# Design review: a minibinder against a flavin reductase family protein

The target was a flavin reductase family protein from Chloroflexota.

Target sequence: MVTKDIFRNNMSRFATGVTVITTLDNDGNVHGMTANAFTSVCLDPPTILVCVDHRANTYQFVESRKQFGVNILRETQKDIGAYFARKPEDRHDDVHYDHRVSKQGFPMIGGALTSLGCRVVGSEAYGDHTIYIAEVDEIVEGNPGKPLLFFESKWLVTMDSDQP

Starting binder sequence: NIDEDLSLYVFVANFADDVLESSDGKDEKLREAALAMYSGAIAYFRYKAETSKHPKFYRNLIRSSQFDEDEFLRLFEAK

Predicted complex (target, then binder):
């Protein structure tokens, strides 16, 4: 039988980039959730998906607004990635991040490799998660750079090709 | 309410793009209207940041647009 711990530990072997999903909360403040359950779906129309736990505050804000930002973090944004991975009660405004509202009204984190403004076009609940299918209405490109990576619960960066 | 004011921000932020598309930025009256609308929206958001129950939201709208004012002016002047 596949237990929750066995499943979680083995899924952690799939190295990913790191995103922060951004929404506006009920007070209009930027709310974020660090996530790696993200992928592109197709190019035409430009479409992505994210999987969101029903217990996360992000779930209720996406249900309410039907839009969100996806911020693909660069290697220098580990503190931001770690901050939004904390439980909300452990977030004490002790990490600085540049947050913005894009021209089309999407909450975004400044300085990311790229930020996507996403409009929900479909969703499907399964178990304790909802899969959101969203079209990308706006892209804010960051400067070239290296991604923040995540593997087996560790924050990683790319390595030089010359290392032994 | 914050949803209506977010819609105002979006409208004003995109009005300059509409002016540039419709006249290639050469219609002086439309350009002046865009600058006036932008300045009016910023003044309104400053007022709301001091009087609203949601001051962080309005400060974020101002910050999101404040460097765009200088680039906005330069973009129109470059045309």
């Amino acid at each position: 039988m596949v237990t929750k711990d066995i499943f979680r530990n083995n899924m952690s072997r799939f190295a990913t980039g790191v995103t922060v999903i951004t929404t506006l909360d009920n007070d209009g403040n930027v709310h974020g959730m660090t996530a790696n359950a993200f992928t592109s779906v197709c190019l035409d129309p430009p479409t992505i998906l994210v999987c969101v736990d029903h217990r996360a505050n992000t779930y209720q804000f996406v249900e309410s607004r039907k839009q969100f930002g996806v911020n693909i973090l660069r290697e220098t944004q580990k503190d931001i990635g770690a901050y939004f991975a904390r439980k909300p009660e452990d977030r004490h405004d002790d990490v600085h991040y540049d947050h913005r509202v894009s021209k089309q009204g999407f909450p975004m984190i400044g300085g990311a490799l790229t930020s996507l403004g996403c409009r929900v076009v479909g969703s499907e609940a399964y178990g304790d998660h909802t899969i959101y299918i969203a079209e990308v209405d706006e892209i804010v490109e960051g400067n070239p750079g290296k991604p923040l990576l995540f593997f087996e619960s560790k924050w990683l960066v790319t390595m030089d090709s010359d290392q032994p | 309410n914050i949803d209506e004011d977010l819609s105002l921000y979006v409208f004003v932020a995109n009005f300059a793009d509409d002016v540039l598309e419709s006249s290639d930025g050469k219609d002086e009256k439309l350009r002046e209207a865009a600058l006036a609308m932008y300045s009016g929206a910023i003044a309104y958001f400053r007022y709301k940041a001091e009087t609203s129950k949601h001051p962080k939201f309005y400060r974020n709208l101002i910050r999101s647009s404040q460097f765009d004012e200088d680039e906005f002016l330069r973009l129109f002047e470059a045309k």

Every structure and binding outcome below came from prediction, not measurement.

## Mutant 1: S64K

In the starting binder, S64 on helix 3 lay against target R100 and V101 and hydrogen-bonded to the V101 backbone. According to the prediction, S64K bound far worse than the starting design, which remained the current lead. No reliable binding pose emerged. Lysine was probably too long to replace a small hydroxyl held so close to a target strand.

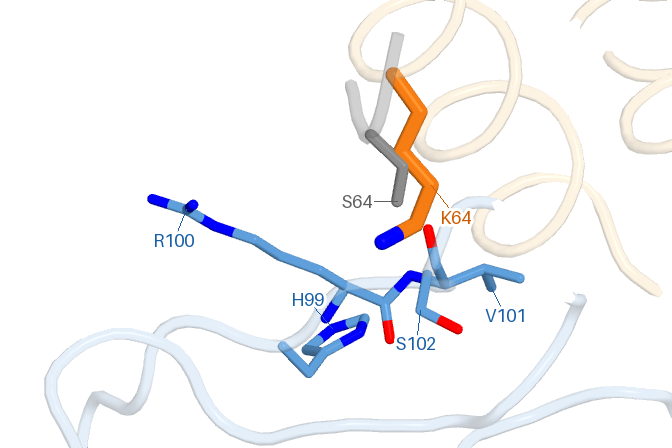
S64K laid onto the earlier pose, with the old side chain gray, the new one orange and target H99, R100, V101 and S102 blue. Throughout, dashed lines are the polar contacts of just the one model drawn; a bond that most other predictions lack is treated as absent in the text.

## Mutant 2: L6E/V10N/K56H

On binder helix 1, L6 grazed target L24, R65, V101 and G105, and V10 rested on target Q104. On helix 3, K56 just reached target N29. Our model suggested that L6E/V10N/K56H severely hindered recognition compared with the current lead. The binder could not be placed with confidence. Making two hydrophobic side chains polar may have been costly, though no mutation was isolated.

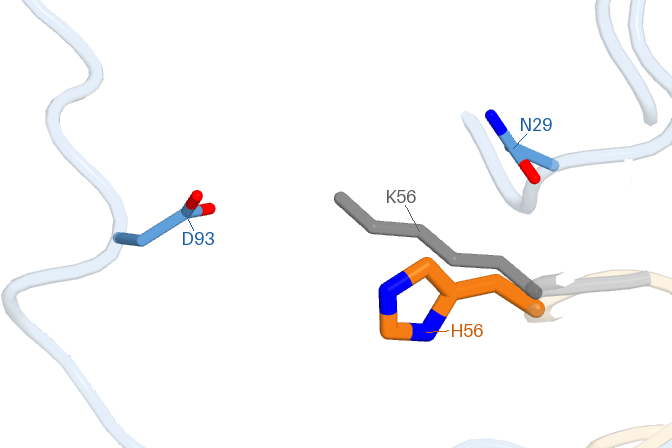
K56H laid onto the earlier pose, with target N29 and D93.

## Mutant 3: V10H

Binder V10, the helix 1 contact with target Q104, changed alone. Per the model, binding after V10H fell far below that of the current lead. No dependable pose remained, suggesting that this target loop suited a compact, nonpolar neighbor better than a larger, polar ring.

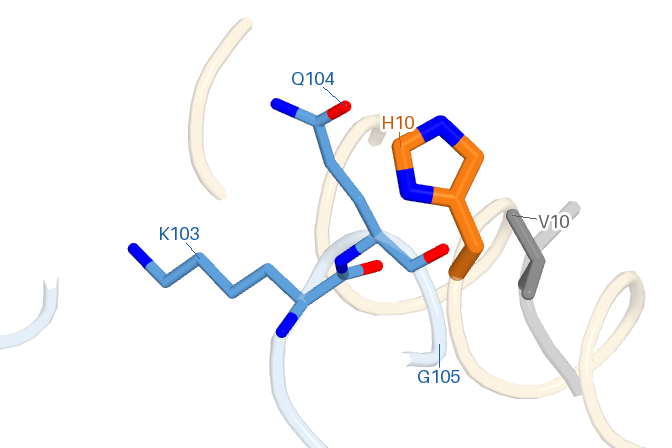
V10H with target K103, Q104 and G105.

## Mutant 4: F57I

Binder F57, on helix 3, covered target G28. F57I behaved in the prediction as a poorer binder than the current lead. Isoleucine still touched G28, so the contacts did not explain the decline. A shorter, branched side chain may have covered the exposed backbone at this glycine less well.

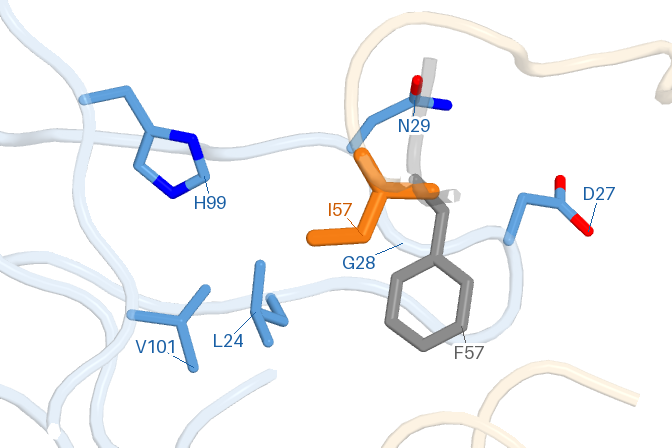
F57I with target L24, D27, G28, N29, H99 and V101.

## Mutant 5: F57R/N60T/D68N

On binder helix 3, F57 covered target G28, N60 lay against target H99 and hydrogen-bonded to it, and D68 had no consistent partner. The prediction indicated that F57R/N60T/D68N might make the binder more potent, and it became the current lead.

R57 kept the G28 contact, leaned on target D27 and hydrogen-bonded to its backbone. T60 retained the H99 hydrogen bond, and N68 met target K103. Elsewhere, binder Y9 gained a hydrogen bond to the target S102 backbone, binder F67 met target R100, and binder E71 formed a salt bridge with K103, while binder N14 lost its bond to the K103 backbone. Arginine plausibly helped by combining reach with hydrogen-bond donors, but the three contributions could not be separated.

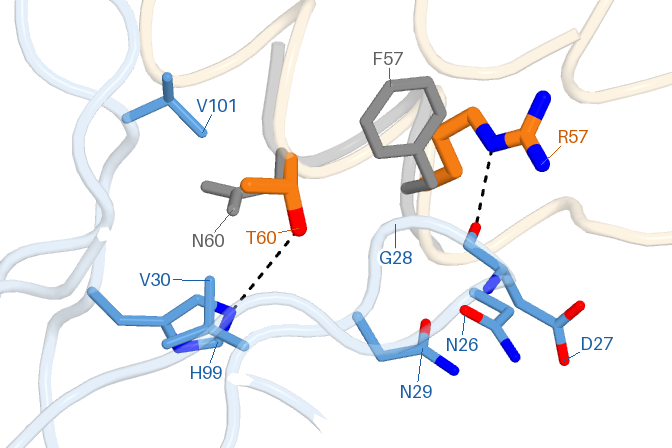
F57R and N60T with target D27, G28, N29, H99 and V101.

## Mutant 6: I2T/Y9K/E71I

On binder helix 1, I2 touched target G28, while Y9 lay along target V101 and S102 and hydrogen-bonded to both backbones. On helix 3, E71 paired with target K103. According to the prediction, I2T/Y9K/E71I bound far worse than the current lead. Its placement was uncertain. Losing both the tyrosine's contacts and a salt bridge was a plausible cause, though I2T may have contributed.

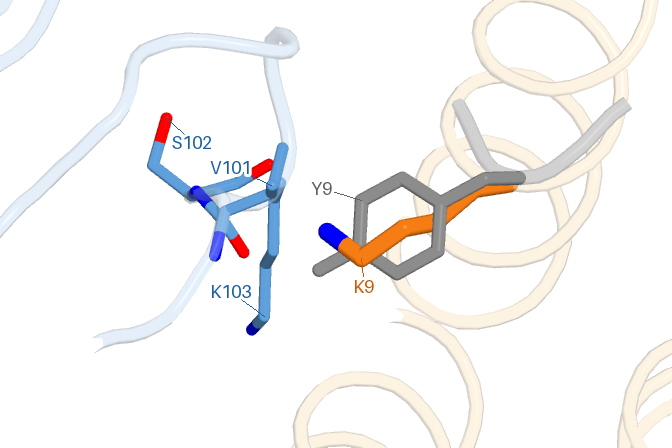
Y9K laid onto the earlier pose, with target V101, S102 and K103.

## Mutant 7: L6E/A13S/L61M/R63K

On binder helix 1, L6 brushed target L24, R65 and V101, and A13 met target K103. On helix 3, L61 rested on V101, and R63 hydrogen-bonded to target H99, including its backbone. Our model suggested that L6E/A13S/L61M/R63K greatly impaired recognition relative to the current lead. No convincing complex formed. L6E also appeared in mutant 2, hinting that charge was unwelcome beside the target's hydrophobic residues, but it was never tested alone.

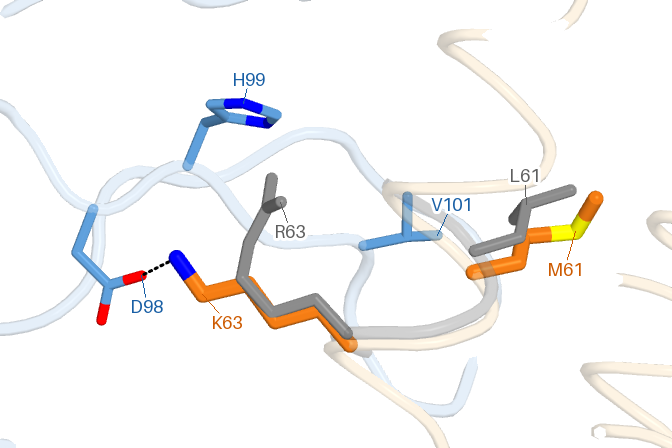
R63K and L61M with target D98, H99 and V101.

## Mutant 8: S64K

In the current lead, S64 on helix 3 still hydrogen-bonded to the target V101 backbone. Per the model, binding after S64K dropped steeply. The pose was again unresolved. The same result in two backgrounds strengthened the inference that this site had little room for a long, charged side chain.

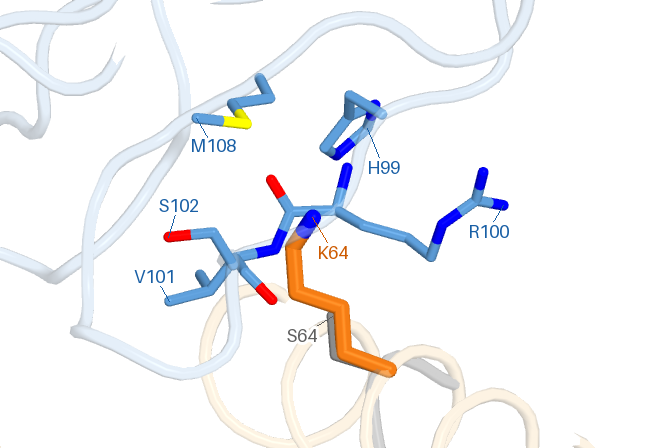
S64K laid onto the earlier pose, with target H99, R100, V101, S102 and M108.

## Mutant 9: D3F

Binder D3, early in helix 1, formed a salt bridge with R65 on a target helix. D3F behaved in the model as a badly compromised binder beside the current lead. Phenylalanine made only glancing contact with R65, so the loss of the charge pair was the likely cause.

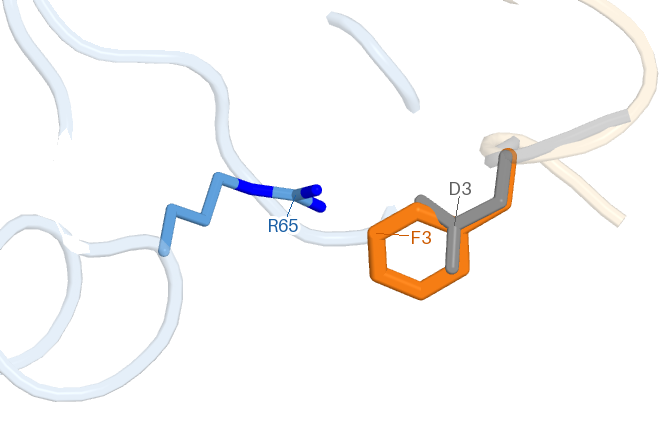
D3F with target R65.

## Mutant 10: L6F/T60V/S64I

Binder L6, on helix 1, lightly contacted target L24, R65 and V101. On helix 3, T60 hydrogen-bonded to target H99, and S64 to the V101 backbone. The prediction indicated that L6F/T60V/S64I might leave the binder far less potent than the current lead. It gave no trustworthy pose. Removing two hydrogen-bonding hydroxyls, adding bulk near V101, or both could have been responsible.

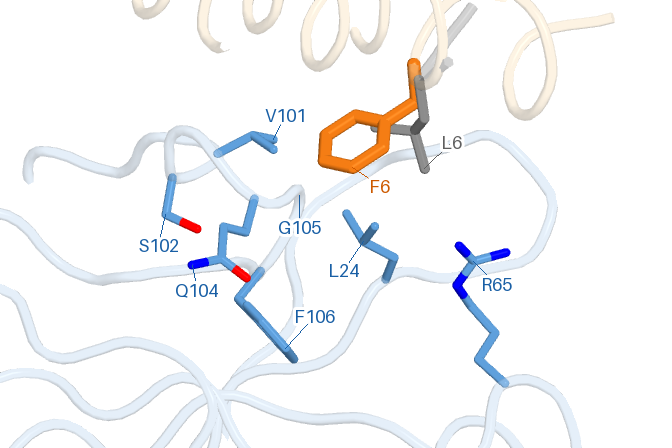
L6F laid onto the earlier pose, with target L24, R65, V101 and G105 among the residues drawn.

## Mutant 11: F67I

Binder F67, on helix 3, leaned on target R100. According to the prediction, F67I bound better than the current lead, and it was carried forward. Isoleucine kept the R100 contact, and binder R57 gained a backbone hydrogen bond to target N29. Binder R63 lost its bond to the target H99 backbone and sat near the similarly charged R100. The smaller side chain may have let the helix settle differently, but these mixed changes did not clearly explain the gain.

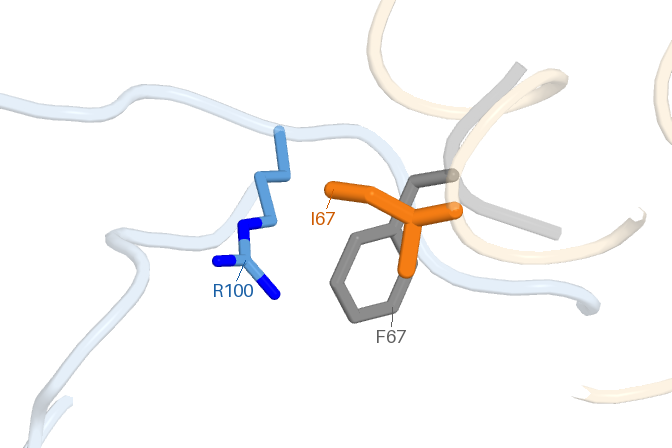
F67I with target R100.

## Mutant 12: L61V

Binder L61, on helix 3, made a hydrophobic contact with target V101. Our model suggested that L61V sharply reduced recognition compared with the current lead. No reliable arrangement was found. Although also hydrophobic, valine may have been too short to reach V101, and it is less favorable in a helix.

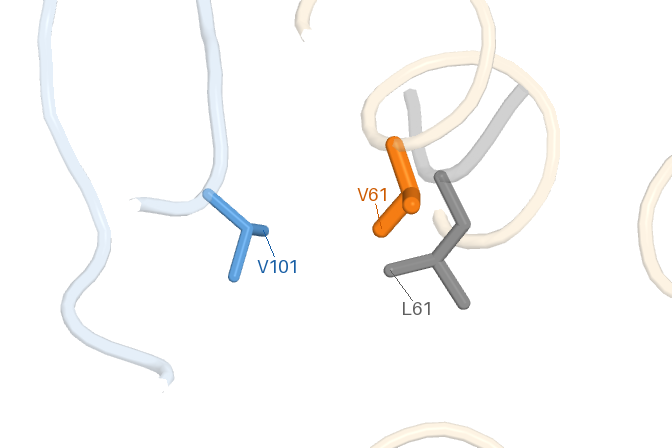
L61V laid onto the earlier pose, with target V101.

## Mutant 13: L6R/D17N/T60I/E71A

On binder helix 1, L6 now rested on target L24, and D17 formed a salt bridge with target K103. On helix 3, T60 touched target H99 and R100, hydrogen-bonding to the former, and E71 also paired with K103. Per the model, binding after L6R/D17N/T60I/E71A sank far below that of the current lead. The complex was poorly defined. Removing both acidic partners of K103 may have hurt, as may the new charge near L24 or the missing hydroxyl.

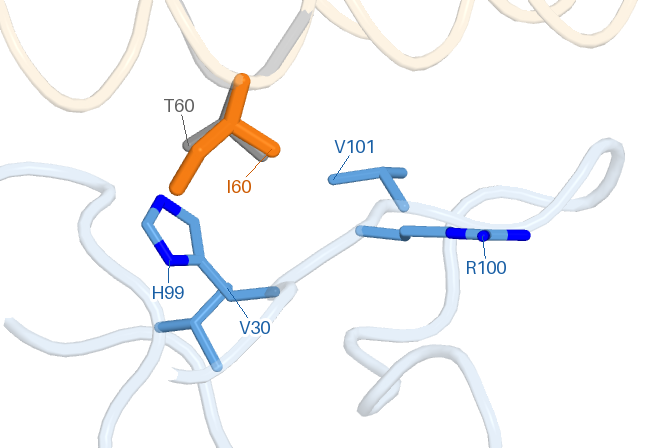
T60I laid onto the earlier pose, with target V30, H99, R100 and V101.

## Mutant 14: D3Q/H54R/L61S

Binder D3 on helix 1 paired with target R65, binder H54 in a loop touched target D27, and binder L61 on helix 3 met target V101. D3Q/H54R/L61S behaved in the prediction as a much weaker binder than the current lead. It lacked a credible pose. Positions 3 and 61 had each been sensitive alone, so either could have accounted for this, leaving the effect of H54R unknown.

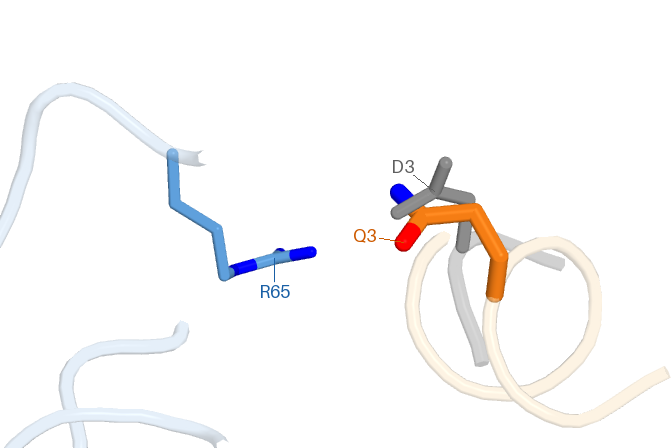
D3Q laid onto the earlier pose, with target R65.

## Mutant 15: A13K

Binder A13, on helix 1, sat against target K103. The prediction indicated that A13K might render the binder far less potent than the current lead. The model could not settle on a pose. Replacing a methyl group with lysine probably crowded K103 and repelled its positive charge.

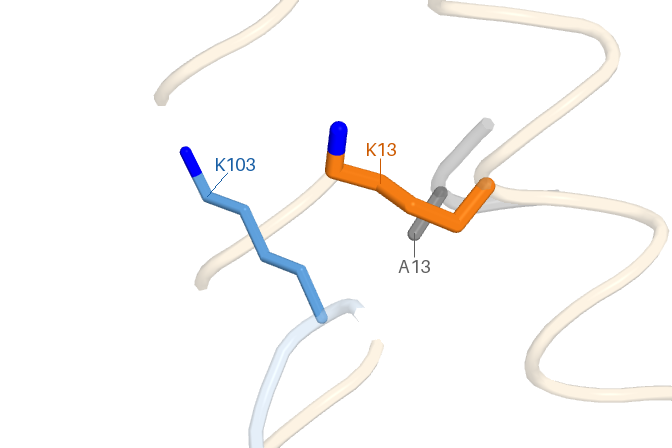
A13K with target K103.

## Mutant 16: R57H/T60V/L61F/E71Q

On binder helix 3, R57 touched target G28 and made backbone hydrogen bonds with target D27 and N29. Binder T60 met target H99 and R100, binder L61 met target V101, and binder E71 paired with target K103. According to the prediction, R57H/T60V/L61F/E71Q bound worse than the current lead.

H57 kept the D27 and G28 contacts but lost the N29 bond, and V60 kept its packing without the H99 hydrogen bond. F61 still reached V101, while Q71 traded the salt bridge for a hydrogen bond. Several modest polar losses may have added up.

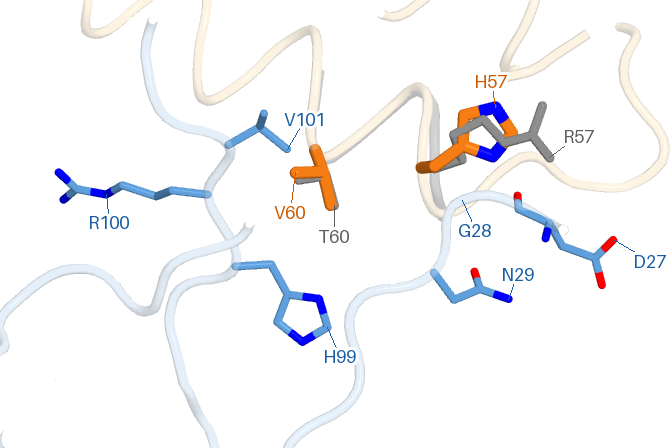
R57H and T60V with target D27, G28, N29, H99, R100 and V101.

## Mutant 17: I2V/N14Q/E28P/R63W

On binder helix 1, I2 touched target G28 and N14 grazed target K103. Binder E28, on helix 2, had no regular target contact. On helix 3, R63 formed a salt bridge with target D98 but lay close to target R100. Our model suggested that I2V/N14Q/E28P/R63W enhanced recognition, and it became the current lead.

V2 kept the G28 contact and W63 hydrogen-bonded to D98, while binder Q14 and P28 had no steady partners. Relieving the repulsion from R100 was a plausible benefit, although R63W was not isolated.

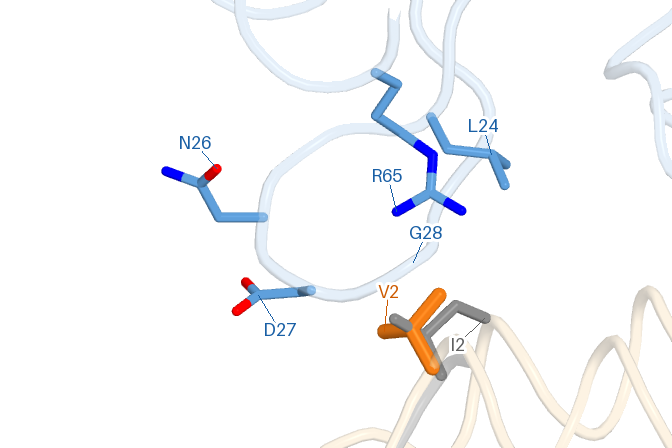
I2V with target L24, N26, D27, G28 and R65.

## Mutant 18: L6M/V10M/R57Q/L61K

On binder helix 1, L6 and V10 rested on target L24 and Q104, respectively. On helix 3, R57 engaged target D27, G28 and N29, and L61 met target V101. Per the model, binding after L6M/V10M/R57Q/L61K moved sharply downward from the current lead. No dependable pose emerged. Charge against V101 and extra length at position 10 were likely liabilities, since both binder positions had been sensitive to single mutations.

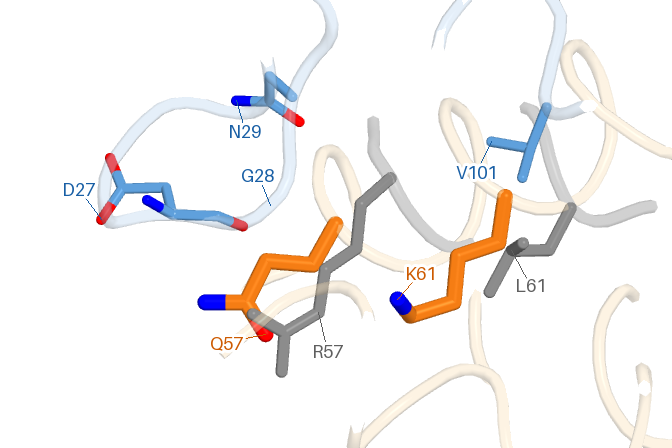
R57Q and L61K laid onto the earlier pose, with target D27, G28, N29 and V101.

## The resulting design

Mutant 17 was the best design overall, with a confidently modelled interface and far better predicted binding than the start. It carried I2V/N14Q/E28P/F57R/N60T/R63W/F67I/D68N.

Final binder sequence: NVDEDLSLYVFVAQFADDVLESSDGKDPKLREAALAMYSGAIAYFRYKAETSKHPKRYRTLIWSSQINEDEFLRLFEAK

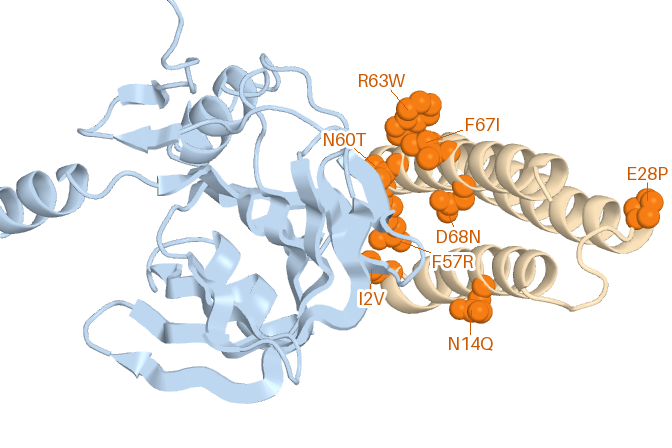
The whole final complex, with the target pale blue, the binder pale orange and side chains that differ from the start as orange spheres.

## What the predictions favored

The predictions favored a close fit of binder helices 1 and 3 around target V101, with leucine at position 61 for hydrophobic reach and a small serine at 64 to bond to the backbone. Binder Y9 also bonded there, and binder L6 covered target L24, though neither was changed alone. Against target K103 and Q104, the compact, nonpolar binder residues A13 and V10 were preferred.

Around this center, the favored design met basic target residues with acids: binder D3 for target R65, and binder D17 and E71 for target K103. Isoleucine at 67 suited target R100 better than phenylalanine did. Combined mutations also supported, less directly, hydrogen-bond donors: arginine at 57 for the target D27 backbone, threonine at 60 for target H99, and uncharged tryptophan at 63 for target D98.

The predictions argued most clearly against lysine at binder positions 13 or 64, histidine at 10, shortening L61, and replacing the acid at 3 with a hydrophobic ring. More tentatively, they disfavored charge at position 6 and removal of the acids flanking target K103.